Substitutions in a helical minibinder against an actinomycete response regulator

The starting design was a 94-residue minibinder that lay with its first two helices against a mostly helical surface of a response regulator from Actinomycetota. All structures and all effects on binding described here were computed rather than measured.

Target sequence: MHASSELPRIVVVDDDRTIRDVVSLTLRSSGQIDVVGLAADGTEAMRVVDTEQPDVVLLDLMLGAERGTDLIPQLLRSAPRTMIAMMTSVPAELEELNSLRAGAFVYYEKTMLSALARFIADDLSLFQRALGGEDVVAPSSLRRRAEPTS

Starting binder sequence: MKKSEKEEIRKILRRFEILLELLEQQLDNLEKAPKPNNNPLFKRLIEIFQKLFKKFEKHKKKNPGDGPFDDDDEVEFVREYFKRIIKKYKKLKQ

In silico complex, binder last:
């Protein structure tokens, strides 16, 4: 059990162990994220999320034979206050809308990984305000690519 | 080349793609607001890349393209990209 409750608690779901390890390393190295679980498939993801009740699930769209978006309803039933964030190599132009319709709050391309900890912090704040009843606009991956980085 | 070997190579190439993009972004961040430091994340990512590339080179040596495909150009592209990253990093460290 991780003792730091101040940081966002995140579960990473990706079927590629090297990618899972690289993402976890990058997020932990930021000092802004508590990676509390790793999962390679839907079965592991459900078990870890049920146990850890994370603030965020970083969910790959392509999980071997499974699609990550198919897991979203089950994940939300198990952890209804968790922010589902896609993190995938599939371009946002192709799957962002479908992912949002499936219940994801935000869609991150893996090319955003170096800035991901900051994006997660900002987006989690928005998500928690939306859970509290505020009208918020979900972040768009395409809009972020057009914005200046400062 | 067997179907399973082609799938394994595609997975390795995808890992290179992600690692190279991440390394390039780390370099861009350092260049824009450099702070002389060890940058332990960058070093760890380099180590992961180097181990993966050695494995890929070994695989290519043992399987020198019994079936033709365009992977020799991709191997050279990955090698040259990585060399540019290392050269740029060494310049930033001086």
């Amino acid at each position: 059990m991780h003792a730091s409750s101040e940081l966002p608690r995140i579960v990473v779901v990706d079927d590629d162990r090297t990618i899972r390890d690289v993402v976890s390393l990058t997020l932990r190295s930021s000092g802004q994220i508590d990676v509390v679980g790793l999962a390679a498939d839907g079965t592991e993801a459900m078990r870890v999320v049920d146990t850890e009740q994370p603030d965020v699930v970083l969910l790959d769209l392509m999980l071997g034979a499974e699609r990550g978006t198919d897991l979203i309803p089950q994940l939300l039933r198990s952890a209804p206050r968790t922010m589902i964030a896609m993190m995938t190599s599939v371009p946002a132009e192709l799957e962002e809308l479908n992912s949002l319709r499936a219940g994801a709050f935000v869609y991150y391309e893996k090319t955003m990984l170096s800035a991901l900890a900051r994006f997660i912090a900002d987006d989690l704040s928005l998500f928690q305000r939306a859970l509290g009843g505020e009208d918020v606009v979900a972040p768009s991956s395409l809009r972020r690519r057009a914005e200046p980085t400062s | 080349m067997k179907k399973s070997e082609k799938e394994e190579i595609r997975k390795i190439l995808r890992r290179f793609e992600i690692l190279l993009e991440l390394l390039e972004q780390q370099l861009d961040n350092l260049e824009k607001a450099p702070k002389p430091n060890n940058n332990p994340l960058f070093k760890r990512l380099i180590e992961i890349f180097q181990k993966l590339f050695k494995k890929f080179e070994k695989h290519k040596k043992k399987n020198p393209g019994d079936g033709p495909f365009d992977d020799d150009d991709e191997v050279e592209f990955v090698r040259e990209y990585f060399k540019r990253i290392i050269k740029k990093y060494k310049k930033l460290k001086q």

On binder helix 1, R15 formed a salt bridge with target D16 and packed against both D16 and T18. Binder I18 and L19 rested on target I19 and V22, respectively. Further along, binder E21 lay against target T111, L22 met target L113 and S114, and Q25 hydrogen-bonded to S114 and the backbone of T111. From binder helix 2, L41 covered target L25, T26 and S29, while R44 lay on target L25 and I48 on target V22. Each trial was compared with the baseline, meaning the best design up to that point.

In trial 1, with R44→W, the binder was expected to bind less tightly. R44 had packed against target L25, but the variant could not be placed on the target with confidence. Arginine can lay its flexible stem on a leucine while keeping its charge in water, an arrangement that a rigid indole may have been unable to copy. The starting design remained the baseline.

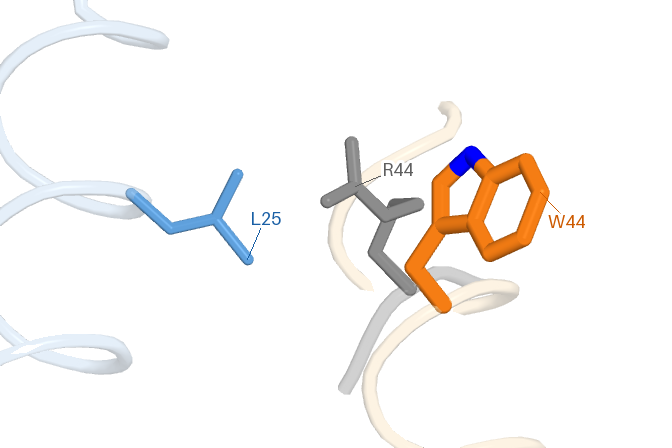
R44→W beside target L25, with the variant overlaid on the earlier design's pose, the old side chain in gray, the new one in orange and target residues in blue. The close-ups each come from a single predicted structure, whose polar contacts are dashed; the description keeps to bonds found in a majority of the models.

The L22→F variant of trial 2 was predicted to bind more weakly than the baseline and was dropped. The leucine had sat against target L113 and S114, and no reliable binding mode emerged with phenylalanine. Since both residues are hydrophobic, size or shape was the likelier cause.

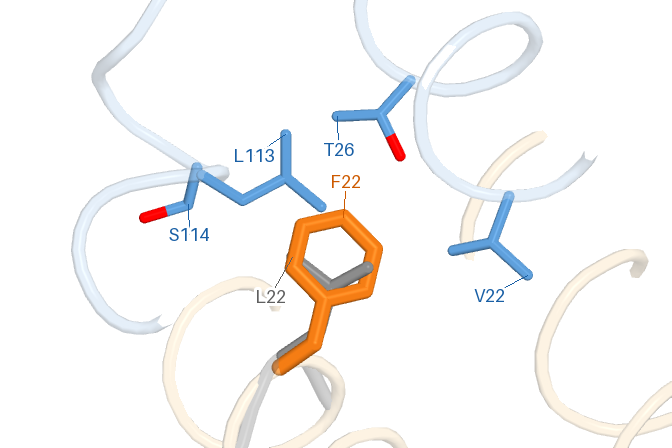
L22→F overlaid on the earlier design's pose, with target V22, T26, L113 and S114.

For I18→L, in trial 3, expected binding was on par with the baseline. Isoleucine had packed on target I19, and leucine kept that contact while also reaching target V22 and L113. The position evidently tolerated a different hydrophobic shape, although the wider reach brought no clear benefit. The substitution was not kept.

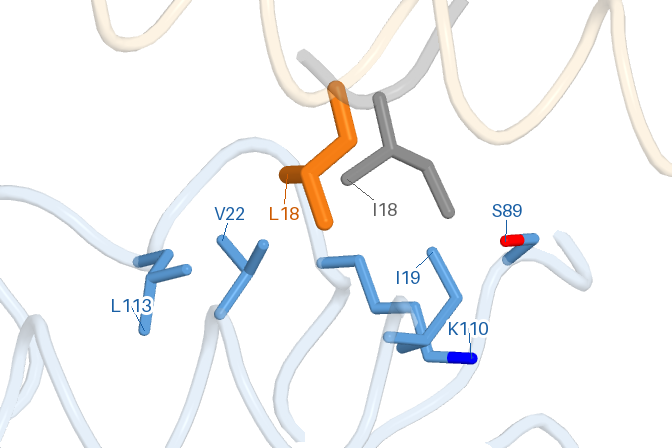
I18→L with target I19, V22, S89, K110 and L113.

In trial 4, the predicted effect of Q25→E was neutral. Glutamate still packed against target S114 but lost the hydrogen bonds to that serine and to the T111 backbone. Unlike an amide, a charged carboxylate cannot donate hydrogen bonds, which may explain their loss. The outcome suggested that they contributed little overall, perhaps because water could replace them. The baseline retained Q25.

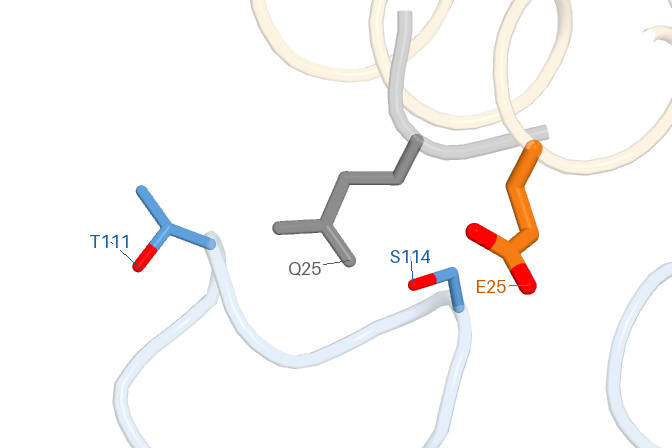
Q25→E with target T111 and S114.

With K32→E, in trial 5, the binder was expected to bind less tightly. K32, on helix 1, had made no persistent contact with the target, yet the variant's placement became uncertain. The contacts did not explain this result, though the charge reversal might have acted at longer range on an acidic target. It was not adopted.

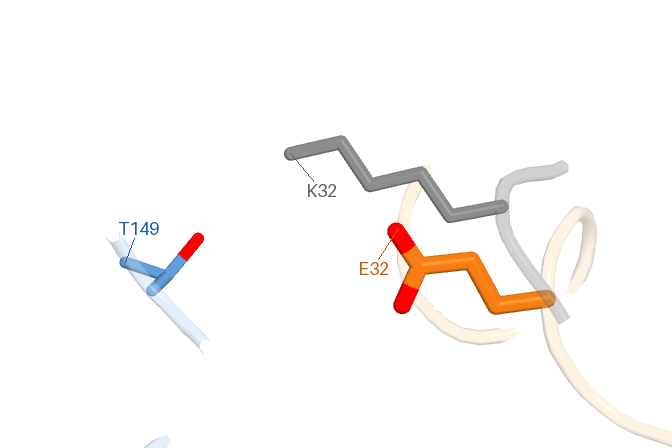
K32→E overlaid on the earlier design's pose, with target T149.

Trial 6 introduced Q26→H, and this variant was predicted to bind more weakly than the baseline. The glutamine, on helix 1, had only grazed target S114, and with histidine the complex was no longer modelled with confidence. A stiff, polar ring may have fitted this edge of the interface poorly, but so slight a contact gave little to go on. The baseline was unchanged.

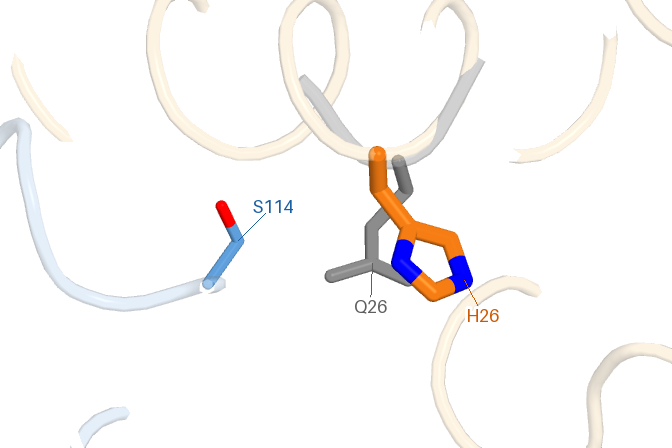
Q26→H with target S114.

For I48→M, in trial 7, expected binding was weaker than the baseline's. I48 had packed against target V22, whereas the methionine variant had no well-defined position on the target. A compact, branched side chain probably suited the valine better than a longer, more mobile one. Isoleucine stayed.

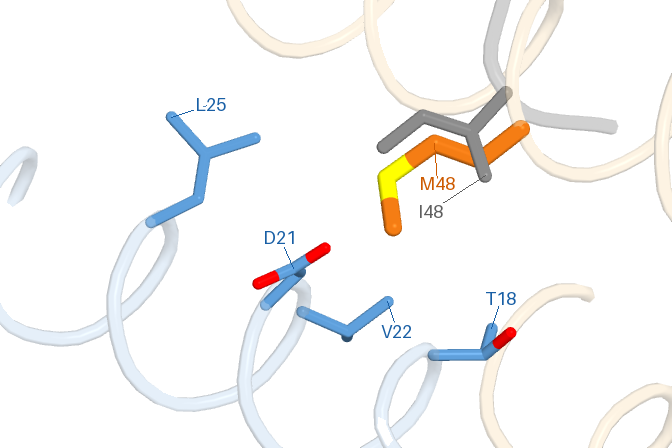
I48→M with target T18, D21, V22 and L25.

In trial 8, the predicted effect of Q26→L was favorable. Like glutamine, leucine only brushed target S114, but binder L45 on helix 2 now packed against target V22. The benefit therefore seemed indirect. Leucine favors helices and may have helped the binder's helices settle together in a way that glutamine and histidine did not. This variant became the baseline.

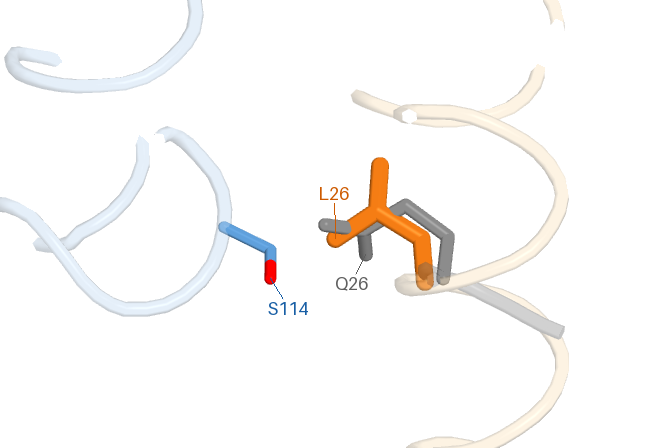
Q26→L with target S114.

With L22→M, in trial 9, the binder was expected to bind far less tightly. Leucine's packing on target L113 and S114 gave way to a complex too uncertain to interpret. Together with the phenylalanine result, this suggested that the site needed leucine's particular branched shape, which neither a ring nor a flexible chain supplied. L22 was retained.

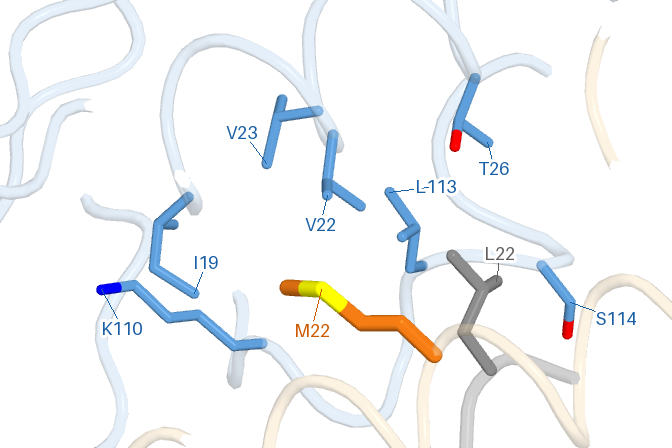
L22→M with target I19, V22, V23, T26, K110, L113 and S114.

Trial 10 combined R15→E, K32→E, L41→M and L52→V, and the variant was predicted to bind much more weakly than the baseline. No dependable binding mode was found. R15 had paired with target D16 and packed on T18 and I19, so glutamate would have put like charges together. Binder L41 had covered target L25, T26 and S29, binder L52 had just reached target T18, and K32 had no lasting contact. K32→E had already been unfavorable alone, but the loss could not be apportioned among the substitutions, and all were discarded.

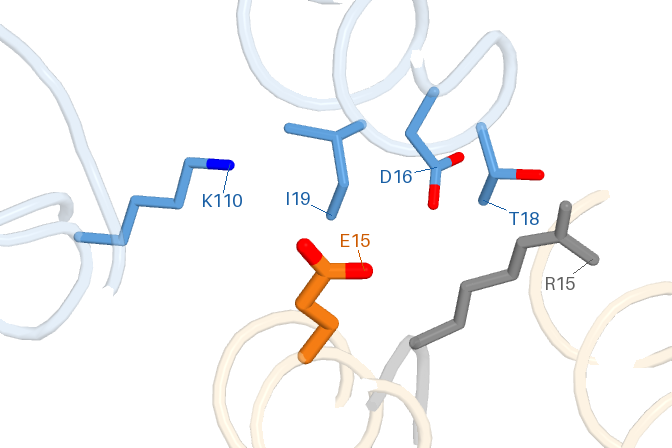
R15→E with target D16, T18, I19 and K110.

For L41→W, in trial 11, expected binding was far weaker than the baseline's. Leucine had fitted against target L25, T26 and S29, which lie close together on one helix, and the tryptophan variant could not be docked convincingly. The indole was probably too bulky to lie there without pushing the helices apart. The baseline kept L41.

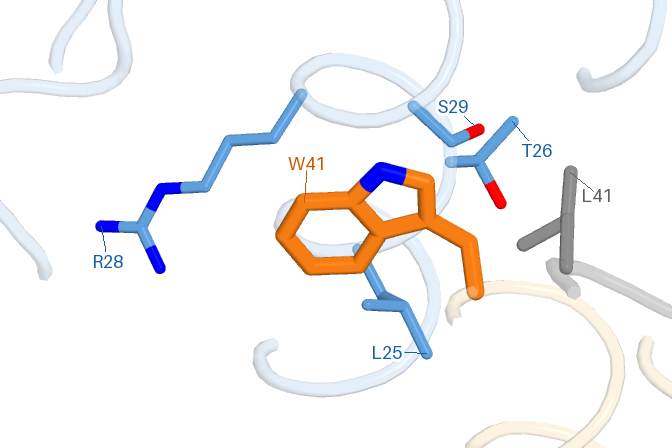
L41→W with target L25, T26, R28 and S29.

Trial 12 brought together L19→I, N38→A, H59→Y and P64→A, and their predicted effect was favorable. Binder I19 packed on target V22, as the leucine had done. The other positions, all assigned to helix 2, made no sustained target contact before or after. Isoleucine may have fitted the valine better, or the alanines may have steadied the helix, but the contacts offered no explanation and no substitution was tested alone. All four entered the baseline.

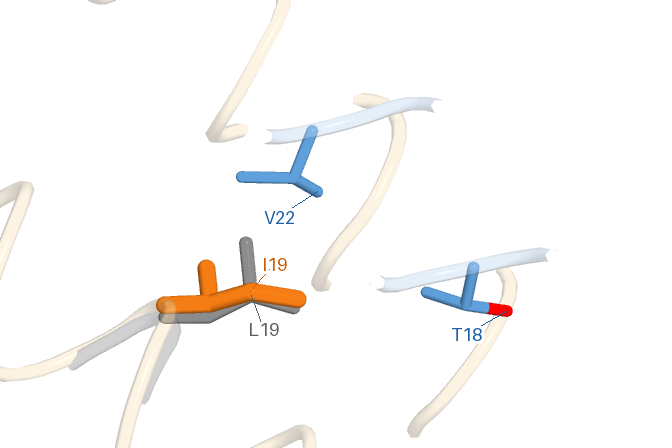
L19→I with target T18 and V22.

With R14→K, I18→A, K32→S and L41→D, in trial 13, the binder was expected to bind far less tightly. Its position on the target became uncertain. In the baseline, R14 and K32 had only skimmed target S89 and S150, respectively, whereas I18 had packed on target I19 and K110, and L41 on target L25, T26 and S29. Alanine would have removed hydrophobic surface, and aspartate would have placed a charge against a leucine. Either could have been costly, but neither was isolated, and the set was rejected.

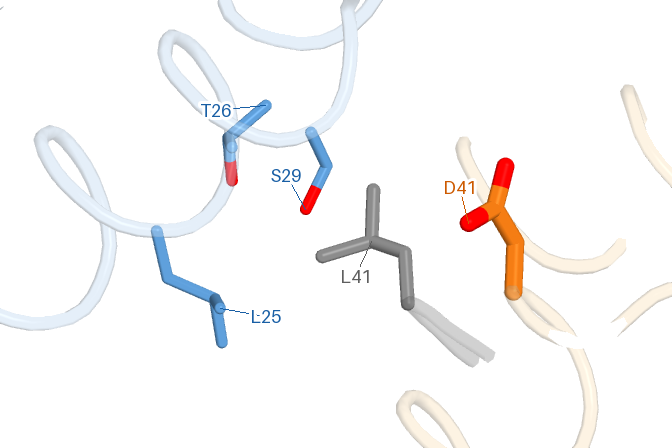
L41→D overlaid on the earlier design's pose, with target L25, T26 and S29.

The I18→F variant of trial 14 was predicted to bind more tightly than the baseline. Phenylalanine kept the contacts with target I19 and K110 and added V22 and L113, while binder R15 lost its packing on target I19. Leucine had also reached V22 and L113 in an earlier background without a gain, so reach alone seemed insufficient. The broad ring probably filled the hydrophobic space between these residues more completely. F18 was carried forward.

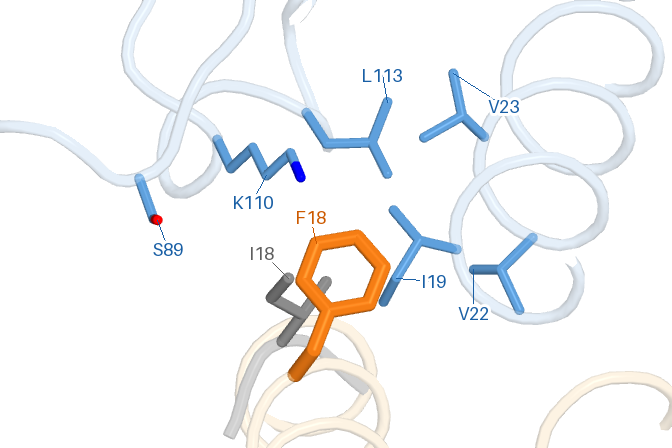
I18→F with target I19, V22, V23, S89, K110 and L113.

For L45→V, in trial 15, expected binding was weaker than the baseline's. Leucine had packed on target V22, but the shorter valine made only glancing contact with target L25, and the binder shifted. Binder R14 gained packing on target P91, E17 formed a salt bridge with target K110, and F18 reached target M87. However, F18 left target V22, and R15 lost its packing on target D16 and T18. The new contacts apparently did not make up for the old, suggesting that leucine's length helped hold the binder in register. L45 was retained.

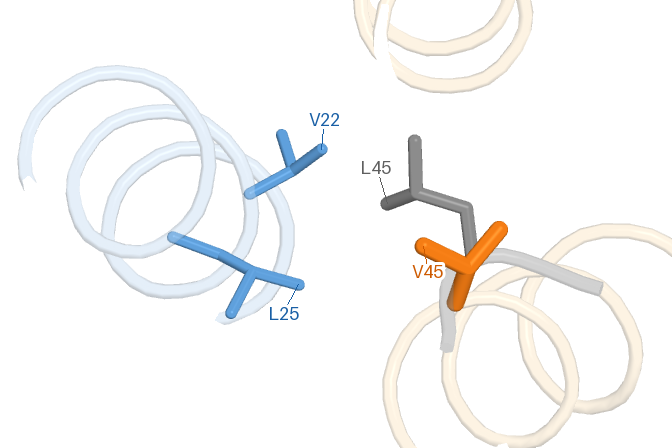
L45→V with target V22 and L25.

In trial 16, the predicted effect of L52→E was favorable. Glutamate, like leucine, lay at the fringe of the interface and scarcely met target T18, but a salt bridge appeared between binder K11 and target D15. A charged residue plausibly suited this edge and may have helped orient K11, although that link was only an inference. The substitution was kept.

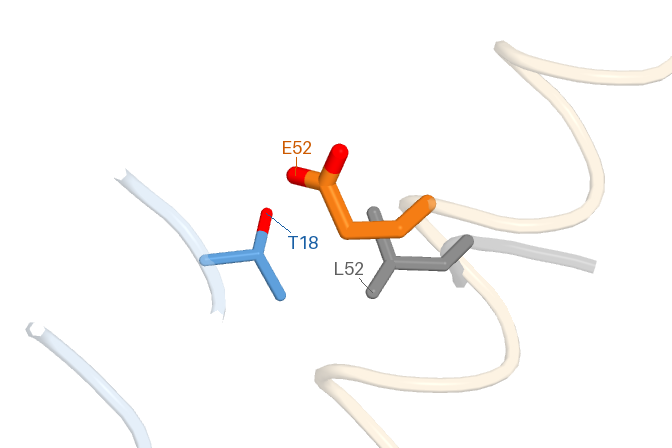
L52→E with target T18.

This variant was the best design overall, carrying I18→F, L19→I, Q26→L, N38→A, L52→E, H59→Y and P64→A. It was predicted to bind far better than the starting design, and its interface was modelled with confidence.

Final binder sequence: MKKSEKEEIRKILRRFEFILELLEQLLDNLEKAPKPNANPLFKRLIEIFQKEFKKFEKYKKKNAGDGPFDDDDEVEFVREYFKRIIKKYKKLKQ

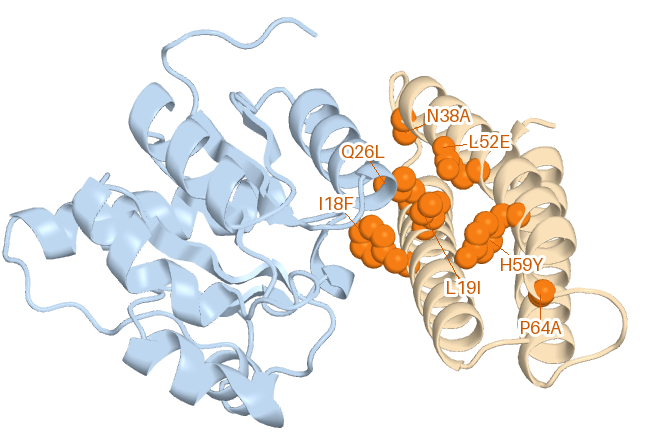
The final complex, with the target in pale blue, the binder in pale orange and side chains that differ from the start as orange spheres.

The predictions favored a closely fitted hydrophobic center around target V22. Binder position 18 did best with an aromatic ring, which in the final design spanned target I19, V22, V23, K110 and L113. Branched aliphatic residues completed this surface: binder I19, L45 and I48 on target V22, binder L22 on target L113 and S114, and binder L41 on target L25, T26 and S29, with R44 alongside on target L25. At the rim, the favored design set binder K11 and R15 against target D15 and D16, although neither salt bridge was tested alone. Binder position 25 accepted glutamine or glutamate, while the peripheral positions 26 and 52 favored leucine and glutamate, probably indirectly. The predictions argued against large rings at binder positions 22, 41 and 44, methionine at 22 and 48, a shorter side chain at 45, histidine at 26 and glutamate at 32.